# Designing a minibinder against a thioesterase domain

The target was a thioesterase domain-containing protein, possibly represented here by just one of its domains. The site lay on a set of β-strands and a connecting loop, and the binder was an 83-residue miniprotein.

Target sequence: MIHLRKEVTPEYLNGLGKEFLPELLNVEIVSLEEGRLTGSMEISHFHMAPNGYLHAASIIALADTCCGYGTAAHLPEGALGFTTIELKSNHLSTQRDGKILCVSTAQHIGRTTQVWDAIVTSAETGKKIAMFRCTQMILWPKN

Starting binder sequence: GNPNIEINPSEPGGDTPEEQLAFYEQILDGLEIRLADIENGVDEFESEAHRQEMIELHEDLIVAAKVKVAEAEADVAAWRAAQ

Computed backbone of the complex, before any changes:
């Protein structure tokens, strides 16, 4: 049975993102529990597409980070890491300022694959912004 | 991207056609192992509908991975012929 790793906390995950894309994009991990992770993104001008709305890639970056950190928190012992082999994002609405939230949930935690969903919502209104899913391949030492 | 909190390995896929082939073979093998496990009742699911959903997802990914393996095999053959 693969469980949440004891050493992984929101503080630990936020530390991993320093000097990388999660920090640049204002991604903050808020909570973590077995099979579930919550993150947020404070919106700034640099998250926008030229049309004045959130760039789809900004929303995807939040969702992908929340799923990837979920996978990192549930890595089986002995694994080297993981790589995302497939993702899909359905964009349902948008927001120009304030904060967006992401809840990622494990749909499948296996020894060689994990599947995670993420729902992105407005922190202010609760409106659903995007639905996201990704499949992670767990990497193991050769032999 | 994909955070790695324990290990920071080189991403799979490598620089050579043979390394790329090995990468996609690993992906295909992992998908096939998980599908077999799900079908054999190794895992617990909230519902039969969720179990079927995971089966269908893995079947679709296996089809995609087989295409990638075939492309990588052709790339290796082309690279070897050019040597």

The binder faced the site with two helices. In helix 1, I27 and L31 rested on target I85 and M137, while R34 lay near the target loop G110–T112. Helix 2 crossed target Q107, V115, R133 and T135.

All structures and binding effects described here were computed, and none was measured. Each trial altered the incumbent, meaning the best design up to that point, and was compared with it.

## The binder's N-terminal loop and helix 1

Trial 1 made P3H in the binder's N-terminal loop, where the proline had no lasting contact with the target. The variant scored level with the incumbent and was not kept. Histidine found no partner either, which probably explained the indifference.

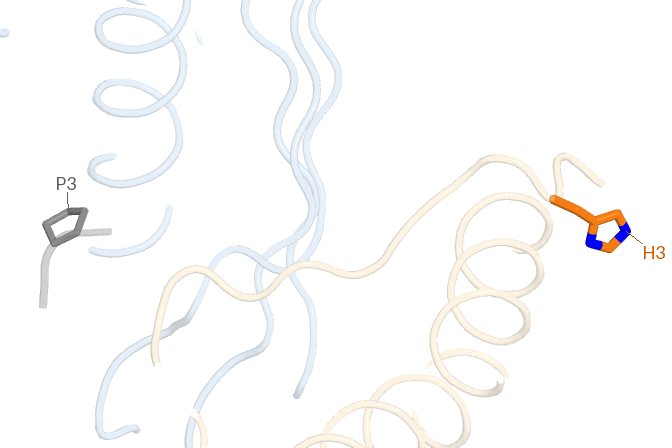
P3H, overlaid with no target residue near enough to draw; close-ups show old side chains in gray, new ones in orange and target residues in blue. Throughout, dashed lines are the polar contacts of just the one model drawn; the discussion ignores those that don't recur across predictions.

Trial 2 combined I7M and P9I, at loop positions with no consistent target contact. Computed binding went down sharply. The binder shifted, with M7 against target Y69 and A72 and I9 grazing target F82 and T83. These new hydrophobic contacts may have come at the expense of a better placement.

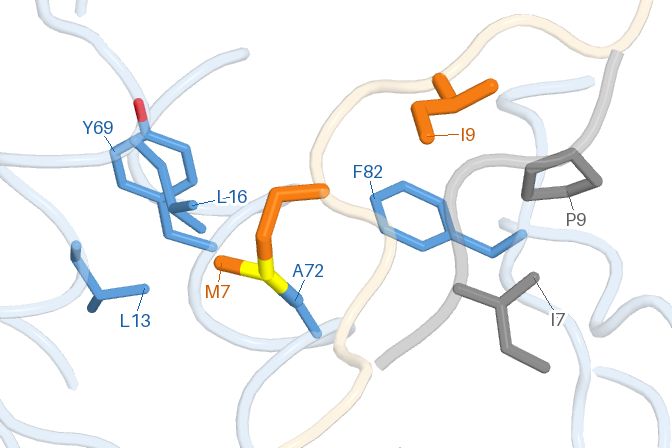
I7M and P9I, with the old binder overlaid on the new pose, near target Y69, A72 and F82.

Trial 3 tested E6H, replacing a loop glutamate that made no stable contact. It ranked far worse, and no reliable binding arrangement emerged. The contacts did not explain this sensitivity.

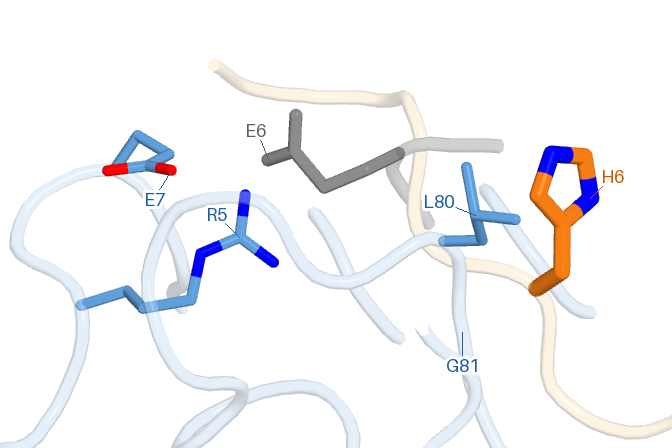
E6H, placed on the earlier pose, near target R5, E7, L80 and G81.

Trial 4 paired I7L, at a position with no regular partner, with I27V, which shortened a side chain resting on target I85 and M137. This was a much poorer predicted binder, and its placement was uncertain. A smaller residue 27 might have covered that hydrophobic patch less well, but I7L could equally have been responsible.

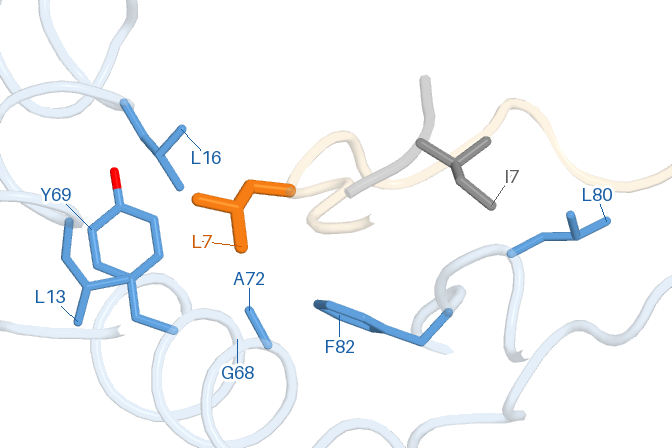
I7L, placed on the earlier pose, near target Y69, A72, L80 and F82.

Trial 5 joined I7V, at the same free loop position, to G30E in helix 1, where the glycine backbone hydrogen-bonded to target T112. The pair scored far below the incumbent and could not be positioned with confidence. Glutamate may have crowded a close approach, although every change at binder position 7 had also accompanied a large drop.

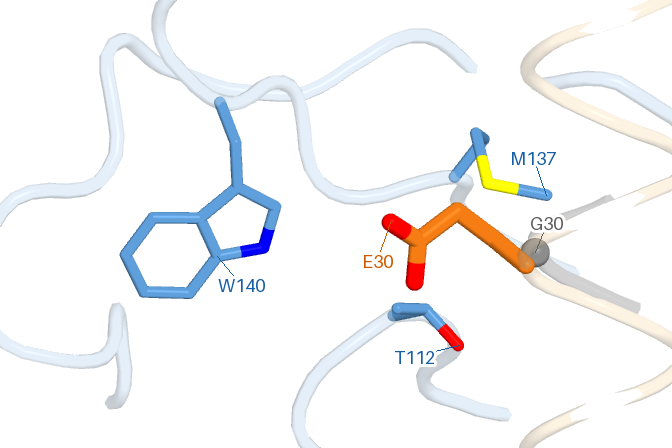
G30E, placed on the earlier pose, near target T112, M137 and W140.

Trial 6 brought back P3H alongside E6D; neither original residue held on to the target. Computed binding fell steeply, again without a dependable pose. Since P3H alone had been neutral, suspicion fell on position 6, where even keeping the negative charge was apparently insufficient.

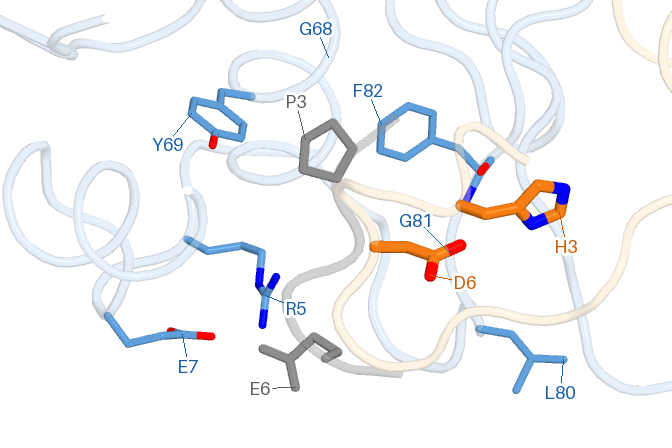
P3H and E6D, placed on the earlier pose, near target R5, E7, Y69 and F82.

## Around target H108 and the adjoining loop

Trial 7 made R34K and H50G on the still unchanged starting binder. R34 had hydrogen-bonded to target H108 and touched G110 and T113, while H50, in helix 2, had bonded to the backbone of target Q107. The variant ranked much worse. K34 kept the H108 bond but lost G110, and G50 made no contact, although binder D43 now reached H108. Glycine also tends to destabilize helices, but neither substitution was isolated.

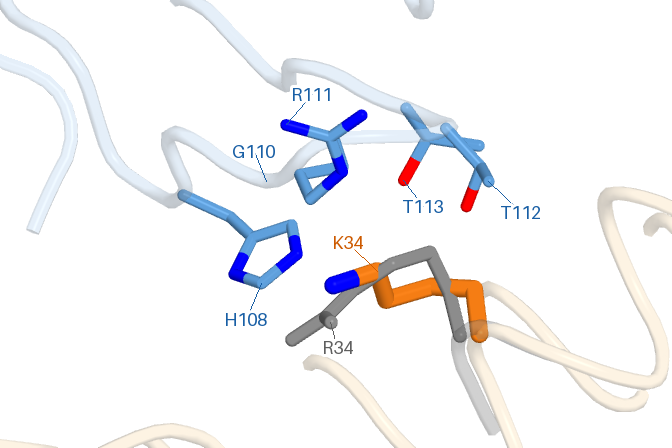
R34K beside target H108 and G110–T113.

Trial 8 reversed the charge of that same H108-bonded arginine with R34E. Computed binding went up, and the variant became the incumbent. E34 retained the H108 bond and added hydrogen bonds to target T112 and to the backbone of R111, T112 and T113. A carboxylate can accept bonds from several backbone NH groups, which arginine cannot, and this probably suited the loop.

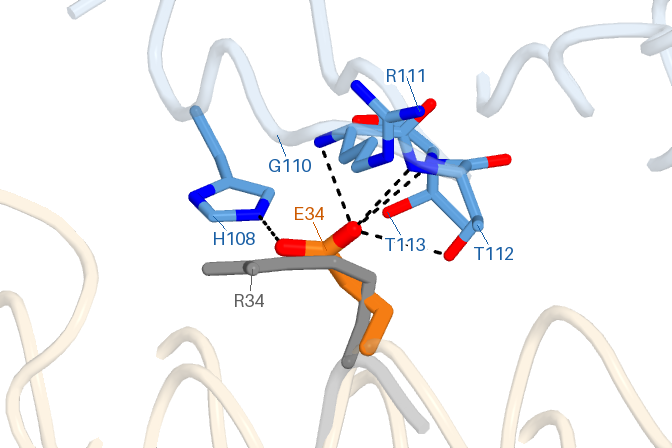
R34E beside target H108 and G110–T113.

## The binder's loops

Trial 9 repeated P3H on the new incumbent, whose proline still had no target partner. The ranking was essentially unchanged, and histidine again stayed out of the interface.

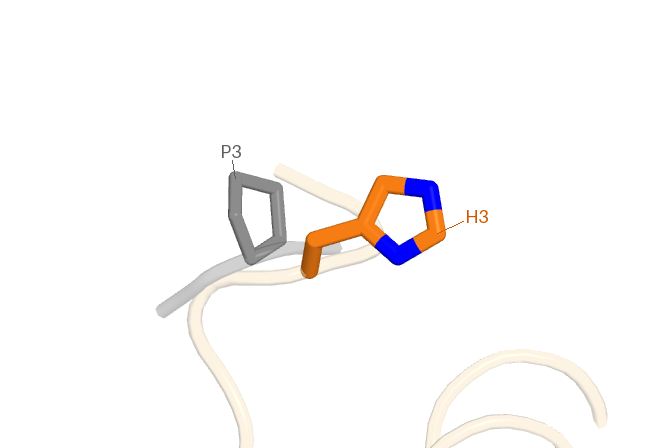
P3H, with no target residue close enough to draw.

Trial 10 introduced N4S at another loop position without a persistent contact. It scored about the same and was not adopted. Serine gained no contact, so this polar exchange probably mattered little to the target.

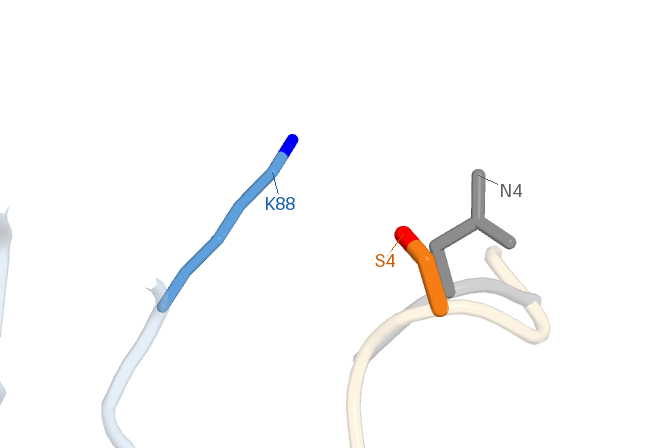
N4S near target K88.

Trial 11 combined E11I and F45Y. The backbone of E11 had hydrogen-bonded to target T83, and F45 had leaned on target H108. Computed binding held steady, and the incumbent stayed. I11 lay against T83, Y45 hydrogen-bonded to H108, and binder H58 also touched H108, so the contacts seemed to have been traded without net benefit.

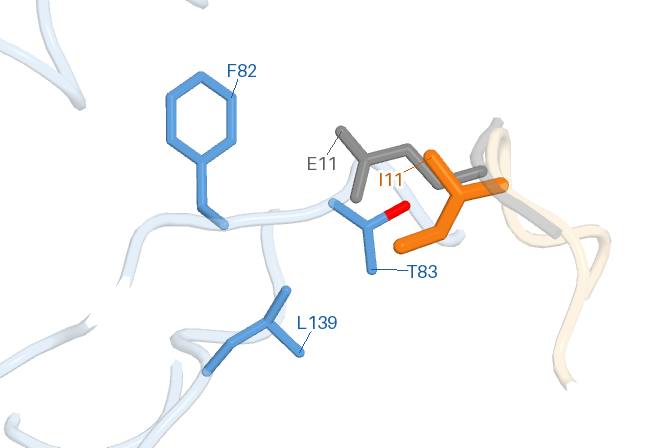
E11I near target F82, T83 and L139.

## The helices against the strands and loop

Trial 12 paired G30E, at the glycine bonded to target T112, with L61I, at a helix 2 leucine touching target E86 and T135. The result scored far below the incumbent. The binder moved: E30 only brushed T112, I61 met target I85, and binder I27 and L31 lost hold of I85. Both trials containing G30E had now fared badly, suggesting limited room there, though each included another substitution.

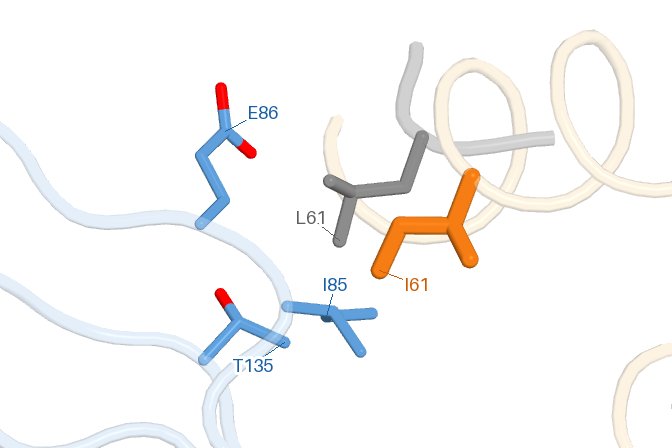
L61I near target I85, E86 and T135.

Trial 13 shortened the loop-binding glutamate with E34D and replaced the histidine bonded to target Q107 with H50Q. It ranked alongside the incumbent without displacing it. D34 bonded to target H108, T112 and T113, including the backbone of both threonines, and Q50 bonded to Q107. Both replacements appeared to preserve the necessary chemistry.

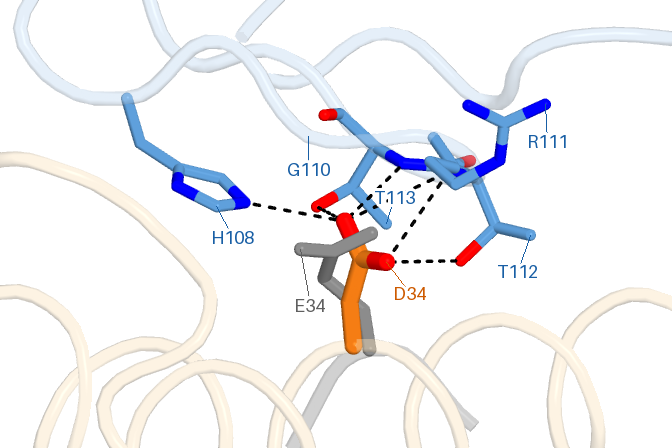
E34D beside target H108 and G110–T113.

Trial 14 made I33E and D43H. In helix 1, I33 had scarcely reached target T112, while the loop residue D43 lay against target H108. This was a better predicted binder and became the incumbent. E33 formed a salt bridge with target R111 and settled against T112; H43 kept the H108 contact, while binder F45 drew back from it. The salt bridge was a plausible cause, but the two substitutions were not tested separately.

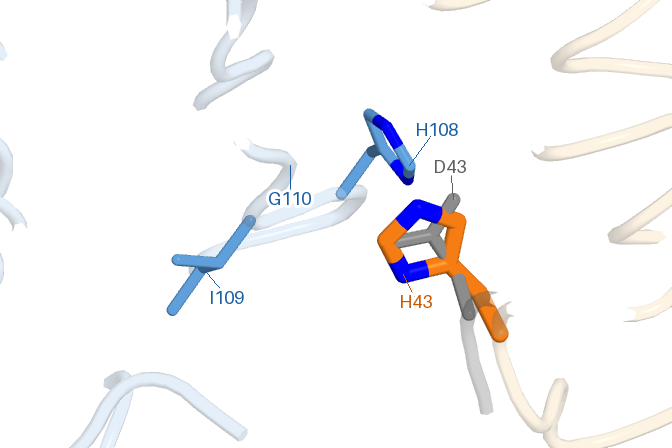
D43H beside target H108, I109 and G110.

Trial 15 combined L31F, at the leucine covering target I85 and M137, with E34N, at the acid gripping the target loop. Computed binding dropped a long way. F31 additionally reached target T113 and T135, and N34 bonded to H108 and T113, but the bonds to the loop backbone vanished. Losing the carboxylate probably hurt, though the bulkier ring could also have contributed.

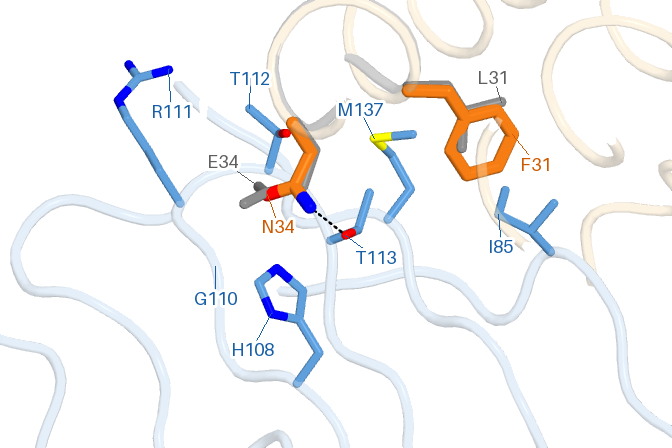
E34N and L31F near target I85, H108, G110–T113 and M137.

Trial 16 tested E34H, again replacing the loop-bound acid, with L57N, replacing a helix 2 leucine seated on target V115. The variant ranked far worse. H34 bonded only to target H108, and N57 merely skimmed target V115, R133 and T135. Either the missing backbone bonds or a polar group over the hydrophobic valine could have accounted for the loss.

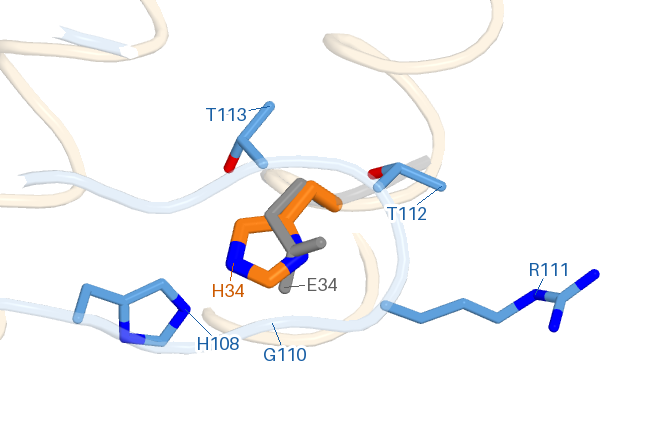
E34H beside target H108 and G110–T113.

## The rim of the interface

Trial 17 made N2Q, at a loop position clear of the target, and H43T, at the histidine touching target H108. It scored on a par with the incumbent and was set aside. Q2 remained free and T43 still touched H108, suggesting that position 43 did not specifically need histidine.

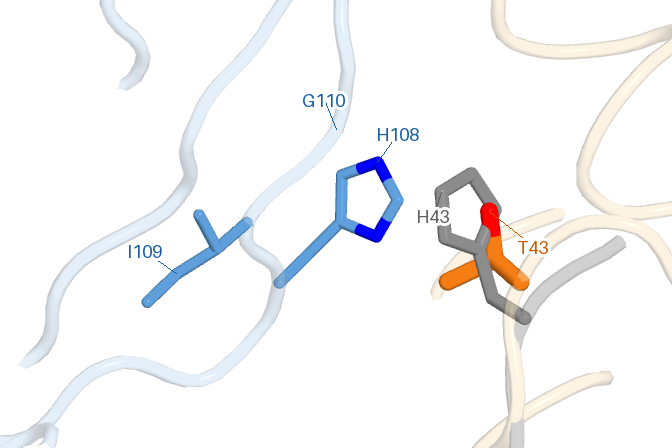
H43T beside target H108, I109 and G110.

Trial 18 paired E11V with F45W. E11 had touched target T83 and bonded to it through the binder backbone, while F45 had only grazed target Q107 and H108. Computed binding hardly moved, so the incumbent remained. V11 kept both T83 interactions, which evidently needed no acid, and W45 rested on H108 without apparent benefit.

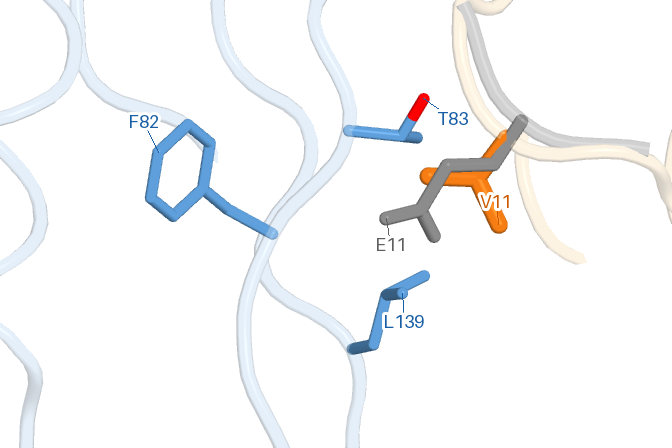
E11V near target F82, T83 and L139.

## The whole interface

The best design came from trial 14 and carried R34E, I33E and D43H. It ranked far better than the start, with a confidently predicted interface. Its N-terminal loop also engaged the target, with I7 and N8 meeting target I85, and S10 and E11 hydrogen-bonding to target T83.

Final binder sequence: GNPNIEINPSEPGGDTPEEQLAFYEQILDGLEEELADIENGVHEFESEAHRQEMIELHEDLIVAAKVKVAEAEADVAAWRAAQ

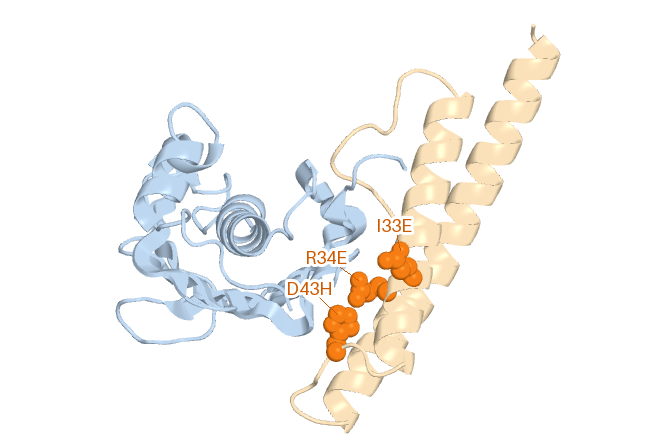
The final complex, with the target pale blue, the binder pale orange and side chains differing from the start shown as orange spheres.

The predictions favored, most clearly, an acid at binder position 34 to accept hydrogen bonds from the target's R111–T113 backbone. Glutamate led, and aspartate appeared comparable, whereas designs with a basic or neutral residue there ranked lower. A second acid at 33, facing target R111, was supported as part of a pair.

The favored designs also kept aliphatic side chains at binder 27 and 31 over target I85 and M137, leucines at 57 and 61 against target V115 and T135, and a hydrogen-bonding residue at 50 for target Q107. Evidence for these came only from paired substitutions. Binder positions 2, 3, 4, 11, 43 and 45 tolerated the replacements tried. The predictions argued for avoiding changes to binder E6 and, less certainly, for leaving I7 alone and keeping bulk away from G30.